Student: The target is the DNA-binding protein YbaB from Pseudonocardia, possibly just one domain of it: MDPRPSRHLTGLPSAPSSSAPTDTSDVRAWLADYRGRMEELRDRAERAQAQLEGLTATASSRDGAVTVTVNGSGALLELRFGSRAEEMPRARLADLVLTLSREAAADASRQVREVVEPVTAAGRAAR

The starting nanobody is: DVQLQASGGGSVQAGGSLRLSCVASQNISSLDSMGWYRQVPGSQRERVALIRRDLLLYAGSVEGRFTISRDNAKNSIYLQMNNLKPEDSAVYYCRADKGRAYWGQGTQVTVSS

Co-folded model of the target and the binder:
Amino acid sequence: MDPRPSRHLTGLPSAPSSSAPTDTSDVRAWLADYRGRMEELRDRAERAQAQLEGLTATASSRDGAVTVTVNGSGALLELRFGSRAEEMPRARLADLVLTLSREAAADASRQVREVVEPVTAAGRAAR
Amino acid sequence: DVQLQASGGGSVQAGGSLRLSCVASQNISSLDSMGWYRQVPGSQRERVALIRRDLLLYAGSVEGRFTISRDNAKNSIYLQMNNLKPEDSAVYYCRADKGRAYWGQGTQVTVSS
Repeated sequence: MDPRPSRHLTGLPSAPSSSAPTDTSDVRAWLADYRGRMEELRDRAERAQAQLEGLTATASSRDGAVTVTVNGSGALLELRFGSRAEEMPRARLADLVLTLSREAAADASRQVREVVEPVTAAGRAAR
Repeated sequence: DVQLQASGGGSVQAGGSLRLSCVASQNISSLDSMGWYRQVPGSQRERVALIRRDLLLYAGSVEGRFTISRDNAKNSIYLQMNNLKPEDSAVYYCRADKGRAYWGQGTQVTVSS
């Protein structure tokens, strides 16, 4: 059996850089600070989870012919055609849908990264 | 370098409208993109709308209520904000991209119930 990496053994976060508790009141203050940091991290994670569940991105052509909405994974949620689409050859319309879908998916992916990165950074700092 | 100046913020009741303006120091037709971001205290800046050549991008939370537009003659972009909600309250920033990002000063939008 291979030994696991030391990640499995990480239990307590680092103490504040300049303070080791010296008596009971210092320990209590340290624990209160630690609990506050953990509660803030949980609140950030809960907000991030809610943001990801509702995350959508919408791309439109400037003339309003096509509008595409995707979720956080880039899956298509809604496709709408405006009156300008009636004047468009089907091949052009298909190309526009693909272009807008790619742009919306790229934007959704960027939004997901922006939601997730602060939480993972805060998790590393809290440890 | 691109300098951006945003204006048009203010206070409004829910259901109301505001129009933000952003004037660029160089010809906006030479920019890769322009857009609007917003930020509430304690959160990251969120992209609200972007205009890039013939493409418009909107955050899902503002789609159908907000409209980004540009006027090349005035070197400006606008954000028409209709049916405003309290959750739209934020500092709004104009951004332009040309090789790198350029940011304007924020303009406060406050929507009261």

Tutor: All structures and effects here come from computation, and none from experiment.

Student: Numbering each chain sequentially, what does L56→M + Y58→R do to the nanobody?

Tutor: The modelled interaction gets weaker. In the template, our best design so far, both residues belong to CDR2 and form backbone hydrogen bonds with a target strand, L56 with S60 and Y58 with T58. L56 also rests against the target's R62. The mutant cannot be placed reliably, so its contacts are unknown, and neither replacement can be singled out.

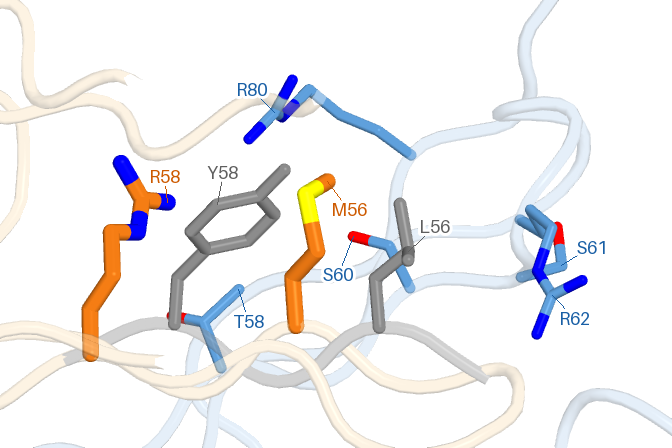
L56→M + Y58→R near target T58, S60, S61, R62 and R80, with old side chains gray, new ones orange and target residues blue. Only one of the repeated predictions is pictured each time, with dashes for its possible hydrogen bonds; the description keeps to bonds found in a majority of the models.

Student: How about D54→Q + L56→T?

Tutor: That is predicted to bind worse. D54, also in CDR2, only grazes the target's S60, S61 and R62. Glutamine removes a negative charge near that arginine, while threonine offers it less nonpolar surface than leucine. Either might matter, but the mutant's position on the target is uncertain.

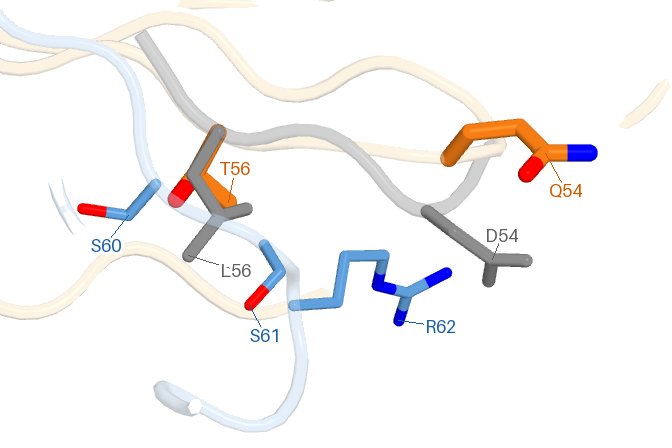
D54→Q + L56→T beside target S60, S61 and R62.

Student: And R52→V + R53→D + D54→G, all in CDR2?

Tutor: This mutant comes out behind in the prediction, with no dependable binding geometry. The template's R52 forms a salt bridge with E103 on a target helix, whereas R53 and D54 make only glancing contact. Valine cannot supply that bridge, a plausible cost, though the other replacements may contribute.

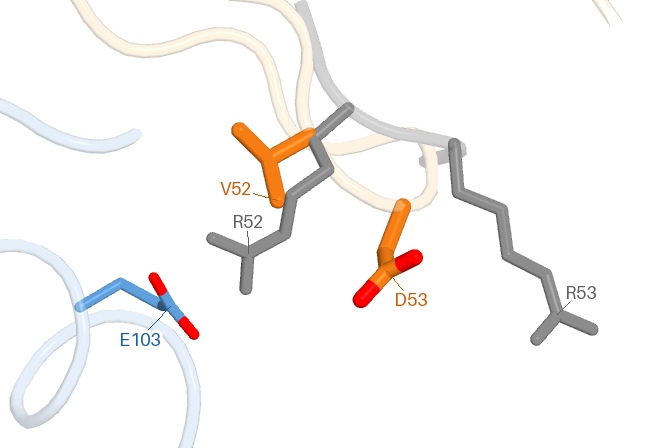
R52→V and R53→D near target E103, with the mutant laid onto the template's pose.

Student: What happens with S29→P in CDR1?

Tutor: Predicted binding is about unchanged. S29 has no lasting contact with the target, so proline has little to disrupt directly. The mutant's placement is doubtful, however, and we keep the template.

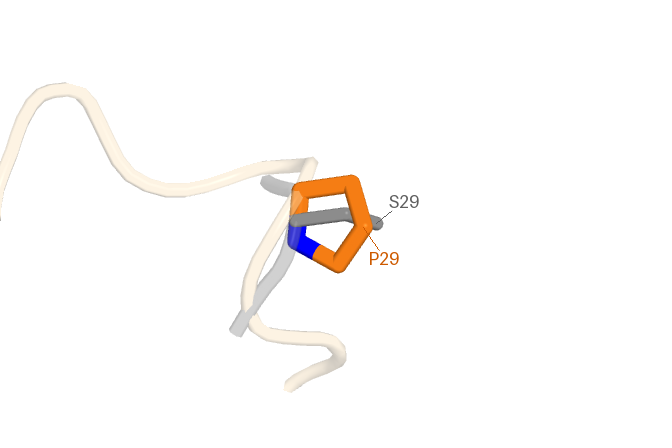
S29→P, with no target residue close enough to draw.

Student: What about L55→F + L57→E + Y58→F?

Tutor: Together they are predicted to impair binding. The template's L55 lies against L100 and E103 of the target helix, and L57 against A59 of the strand. Phenylalanine at 58 could keep the backbone bond, but a ring at 55 may crowd the helix, and glutamate at 57 brings charge to a nonpolar contact. Without a trustworthy model of the complex, these remain guesses.

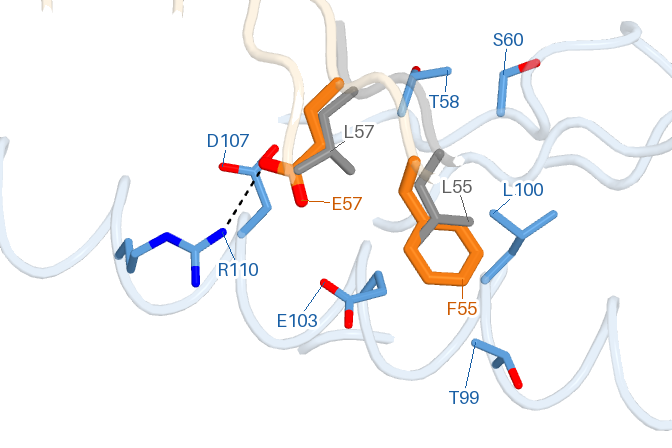
L55→F and L57→E among target T58, S60, T99, L100, E103, D107 and R110.

Student: What does L57→N do alone?

Tutor: It is predicted to diminish binding, and the nanobody no longer settles into a clear position. Asparagine is close to leucine in size but polar. I infer that the methyl group of the target's A59 is better served by a hydrocarbon neighbour.

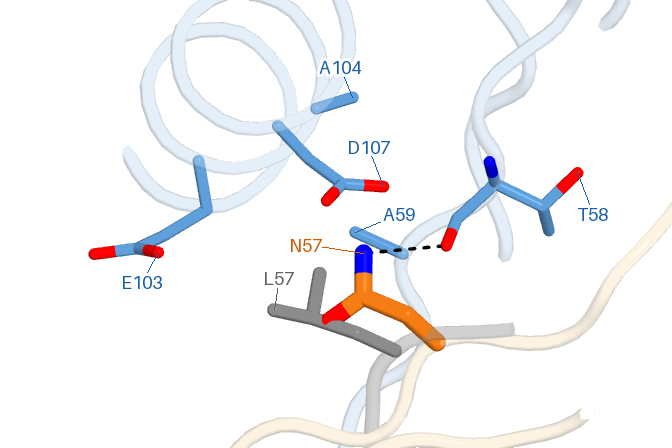
L57→N near target T58, A59, E103, A104 and D107.

Student: And I51→Y + L56→I + Y58→M?

Tutor: The modelled interaction weakens. I51, in CDR2, just brushes the target's R62, while L56 and Y58 pair with the strand. Tyrosine adds bulk, and isoleucine branches closer to the backbone than leucine, so either could disturb the fit. The new arrangement is too uncertain to tell.

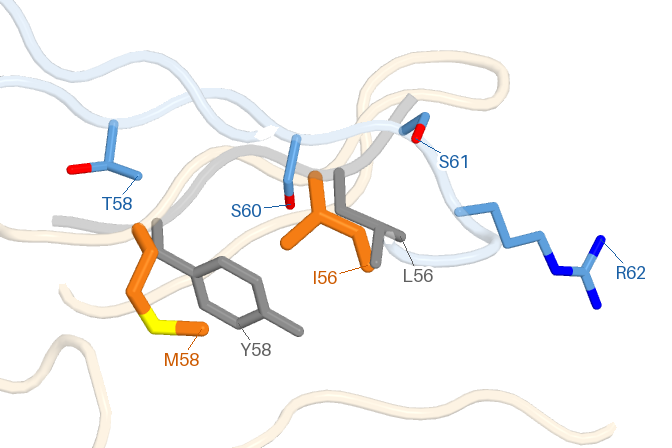
L56→I and Y58→M beside target T58, S60, S61 and R62.

Student: How does Y58→I fare by itself?

Tutor: It comes out roughly level in the prediction. I58 makes the same backbone hydrogen bond with the target's T58 as tyrosine does. That bond uses no side-chain atoms, which probably explains why the ring is dispensable. With no gain, the template keeps Y58.

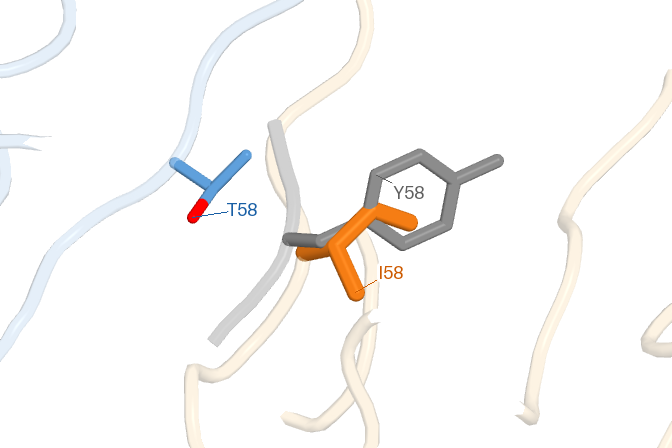
Y58→I opposite target T58.

Student: What of L56→S + L57→R?

Tutor: The mutant is predicted to bind worse, and its docking is unresolved. Serine gives up most of the surface that L56 lays against the target's R62, and arginine puts a long, charged side chain where L57 meets A59. Losing these nonpolar contacts is a reasonable explanation.

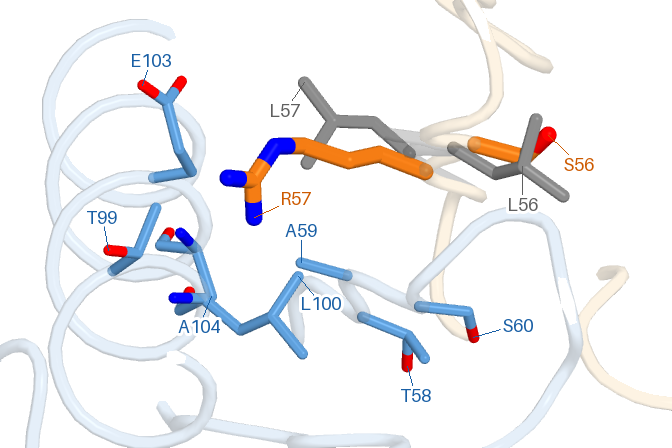
L56→S + L57→R on the template's pose, near target T58, A59, S60, T99, L100, E103 and A104.

Student: And D54→E + Y58→R?

Tutor: This pair falls behind in the prediction. Glutamate keeps the charge of D54, which skims the target around R62, and arginine could in principle keep the backbone bond to target T58. The old contacts therefore do not explain the loss, and the new ones cannot be read reliably.

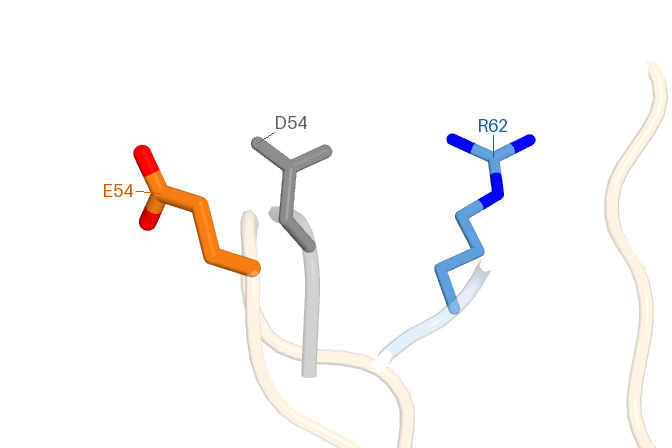
D54→E near target R62, with the mutant laid onto the template's pose.

Student: What does D32→H + R53→G give?

Tutor: The modelled interaction gets stronger, and this becomes the template. Position 32 in CDR1 has no persistent target contact before or after, and G53 only skirts the target's R62, as R53 does, so contacts do not account for the gain. Glycine might ease the CDR2 turn or remove a positive charge near R62, but histidine could also be responsible.

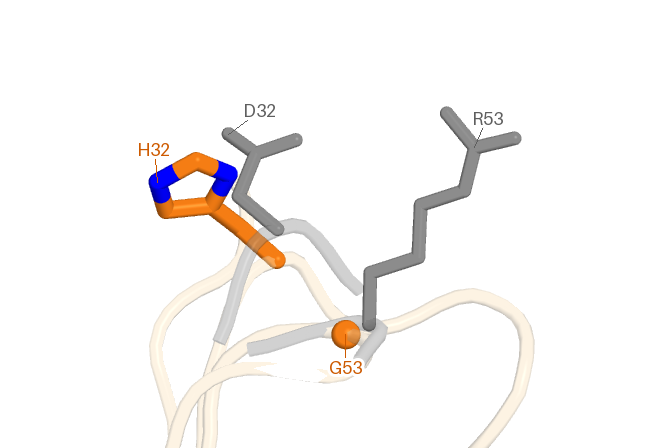
D32→H + R53→G, with no target residue close enough to draw.

Student: On that template, what about I51→F + L56→Y + Y58→H?

Tutor: It is predicted to bind far worse, with no credible placement. Rings now replace both I51, at the fringe of the target's R62, and L56, which lies against it. Crowding there might disrupt the backbone pairing with target S60 and T58, although histidine's share is unknown.

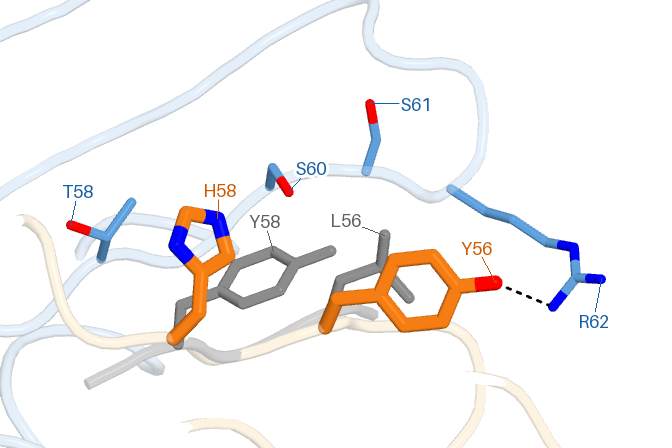
L56→Y and Y58→H beside target T58, S60, S61 and R62.

Student: And G53→T + L55→Y?

Tutor: These are predicted to impair binding severely. In this template, G53 is in marginal contact with the target's R62, and L55 leans on E103. Threonine restricts the backbone more than glycine, and tyrosine may be too large beside the helix. The mutant's binding mode is unclear, so both ideas are tentative.

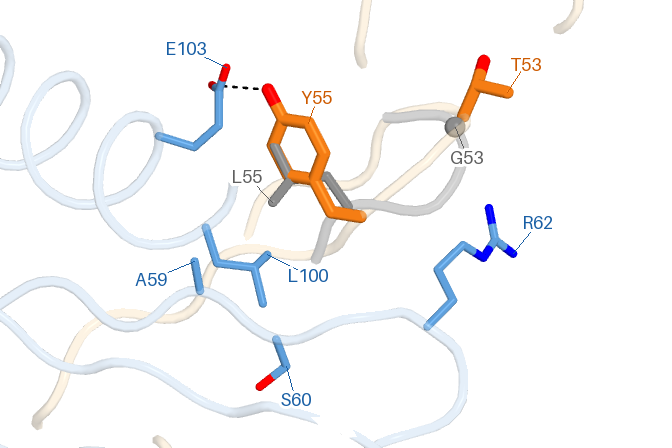
G53→T + L55→Y near target A59, S60, R62, L100 and E103.

Student: What does L55→I do?

Tutor: It is predicted to boost binding greatly, and we carry it forward. Where the template's leucine meets only the target's E103, isoleucine nestles against both E103 and L100. The two side chains are isomers, so shape is the likely reason. The starting design's leucine also reaches L100, which suggests that the quality of the fit counts as well as the contact itself.

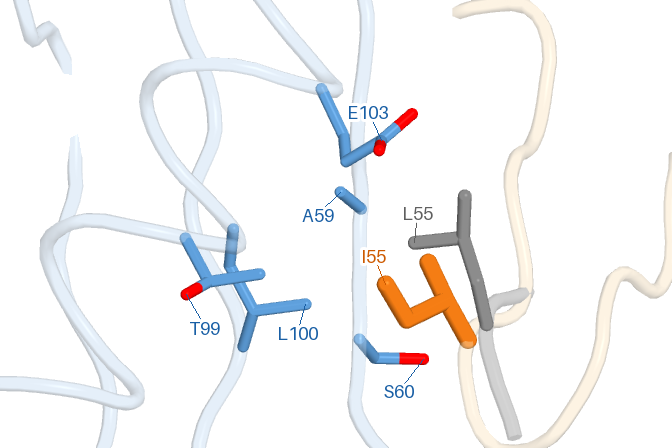
L55→I near target A59, S60, T99, L100 and E103.

Student: How about S29→P + S30→D + K98→L?

Tutor: This mutant comes out ahead in the prediction and becomes the template. In CDR1, S30 has no stable target contact, but D30 forms a salt bridge with the target's R62. Position 29, and position 98 in CDR3, make no regular contact before or after. Elsewhere, the nanobody's L56 now also rests on target S60, and its framework R70 trades an unfavorable closeness of positive charges for a backbone hydrogen bond with R62. The salt bridge is an appealing explanation, but D30 is never tested alone.

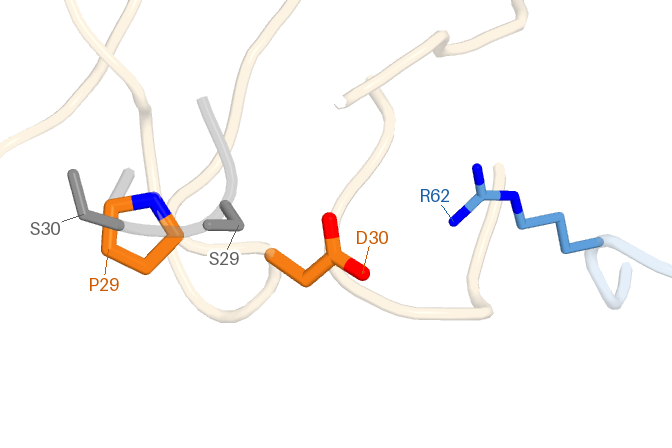
S29→P and S30→D near target R62, with the old nanobody laid onto the new pose.

Student: What happens with I55→W + L57→K + Y58→H?

Tutor: The modelled interaction gets much weaker, and no convincing complex emerges. I55 fits against the target's L100 and E103, L57 now touches both A59 and E103, and Y58 pairs with T58. Tryptophan may overfill the site, and lysine may suit A59 poorly despite the acid nearby. Every mutant with a ring at 55 loses ground, though each carries other replacements too.

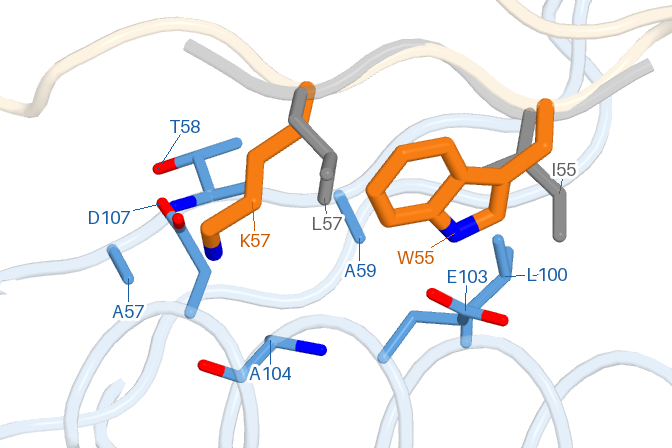
I55→W and L57→K on the template's pose, near target A57, T58, A59, L100, E103, A104 and D107.

Student: And L56→W?

Tutor: That alone is predicted to diminish binding sharply. L56 bonds to the backbone of target S60 and lies against both S60 and R62. Tryptophan leaves the nanobody's position in doubt, perhaps because it cannot reproduce that fit. Smaller and similarly sized residues here also appear only in losing combinations, so leucine's particular shape may matter.

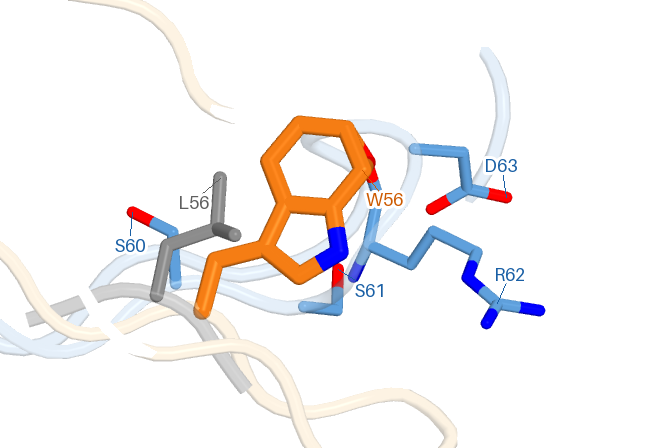
L56→W beside target S60, S61, R62 and D63.

Student: What about G53→A + L57→A?

Tutor: It lands far behind in the prediction, without a well-defined complex. G53 scarcely reaches the target's R62, while L57 spans A59 and E103. Alanine at 57 is nonpolar but probably too short to cover both, and a methyl group at 53 may strain the turn. The effects cannot be separated.

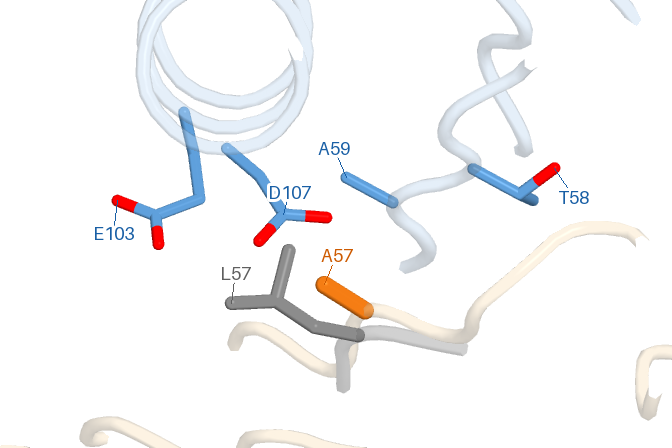
L57→A near target T58, A59, E103 and D107.

Student: Which design is best overall?

Tutor: The one with S29→P + S30→D + D32→H + R53→G + L55→I + K98→L. It has a confidently modelled interface and is predicted to bind far better than the starting nanobody: DVQLQASGGGSVQAGGSLRLSCVASQNIPDLHSMGWYRQVPGSQRERVALIRGDILLYAGSVEGRFTISRDNAKNSIYLQMNNLKPEDSAVYYCRADLGRAYWGQGTQVTVSS

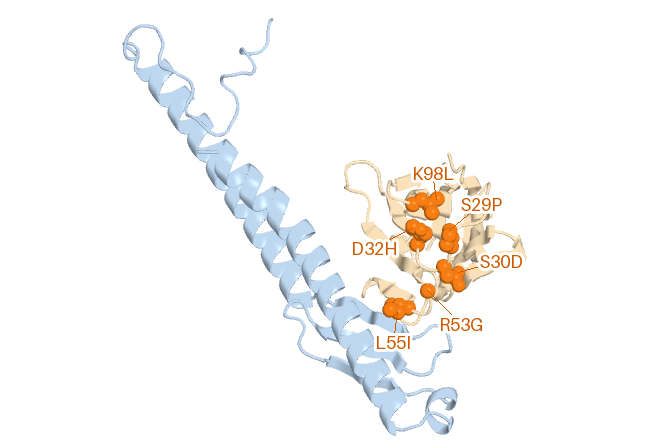
The final complex, with the target pale blue, the nanobody pale orange and side chains that differ from the start as orange spheres.

Student: So what does this target want from a binder?

Tutor: The predictions favor a CDR2 that runs along the target strand, with backbone bonds from nanobody D54, L56 and Y58 to target R62, S60 and T58 respectively. Medium-sized aliphatic side chains complete the fit: isoleucine at 55 against L100 and E103, leucine at 56 against S60 and R62, leucine at 57 against A59 and E103, and isoleucine at 51 against R62. Position 58 accepts tyrosine or isoleucine.

Around this core, the favored design pairs opposite charges: nanobody D30 with target R62, R52 with E103, and framework R47 and E63 with D107 and R80. It also has glycine at 53, although that benefit is not isolated.

The clearest things to avoid are tryptophan at 56 and asparagine at 57. Less certainly, since the evidence comes from combined replacements, the predictions disfavor rings at 51 or 55, other substitutes for L56, charged or tiny residues at 57, and giving up R52.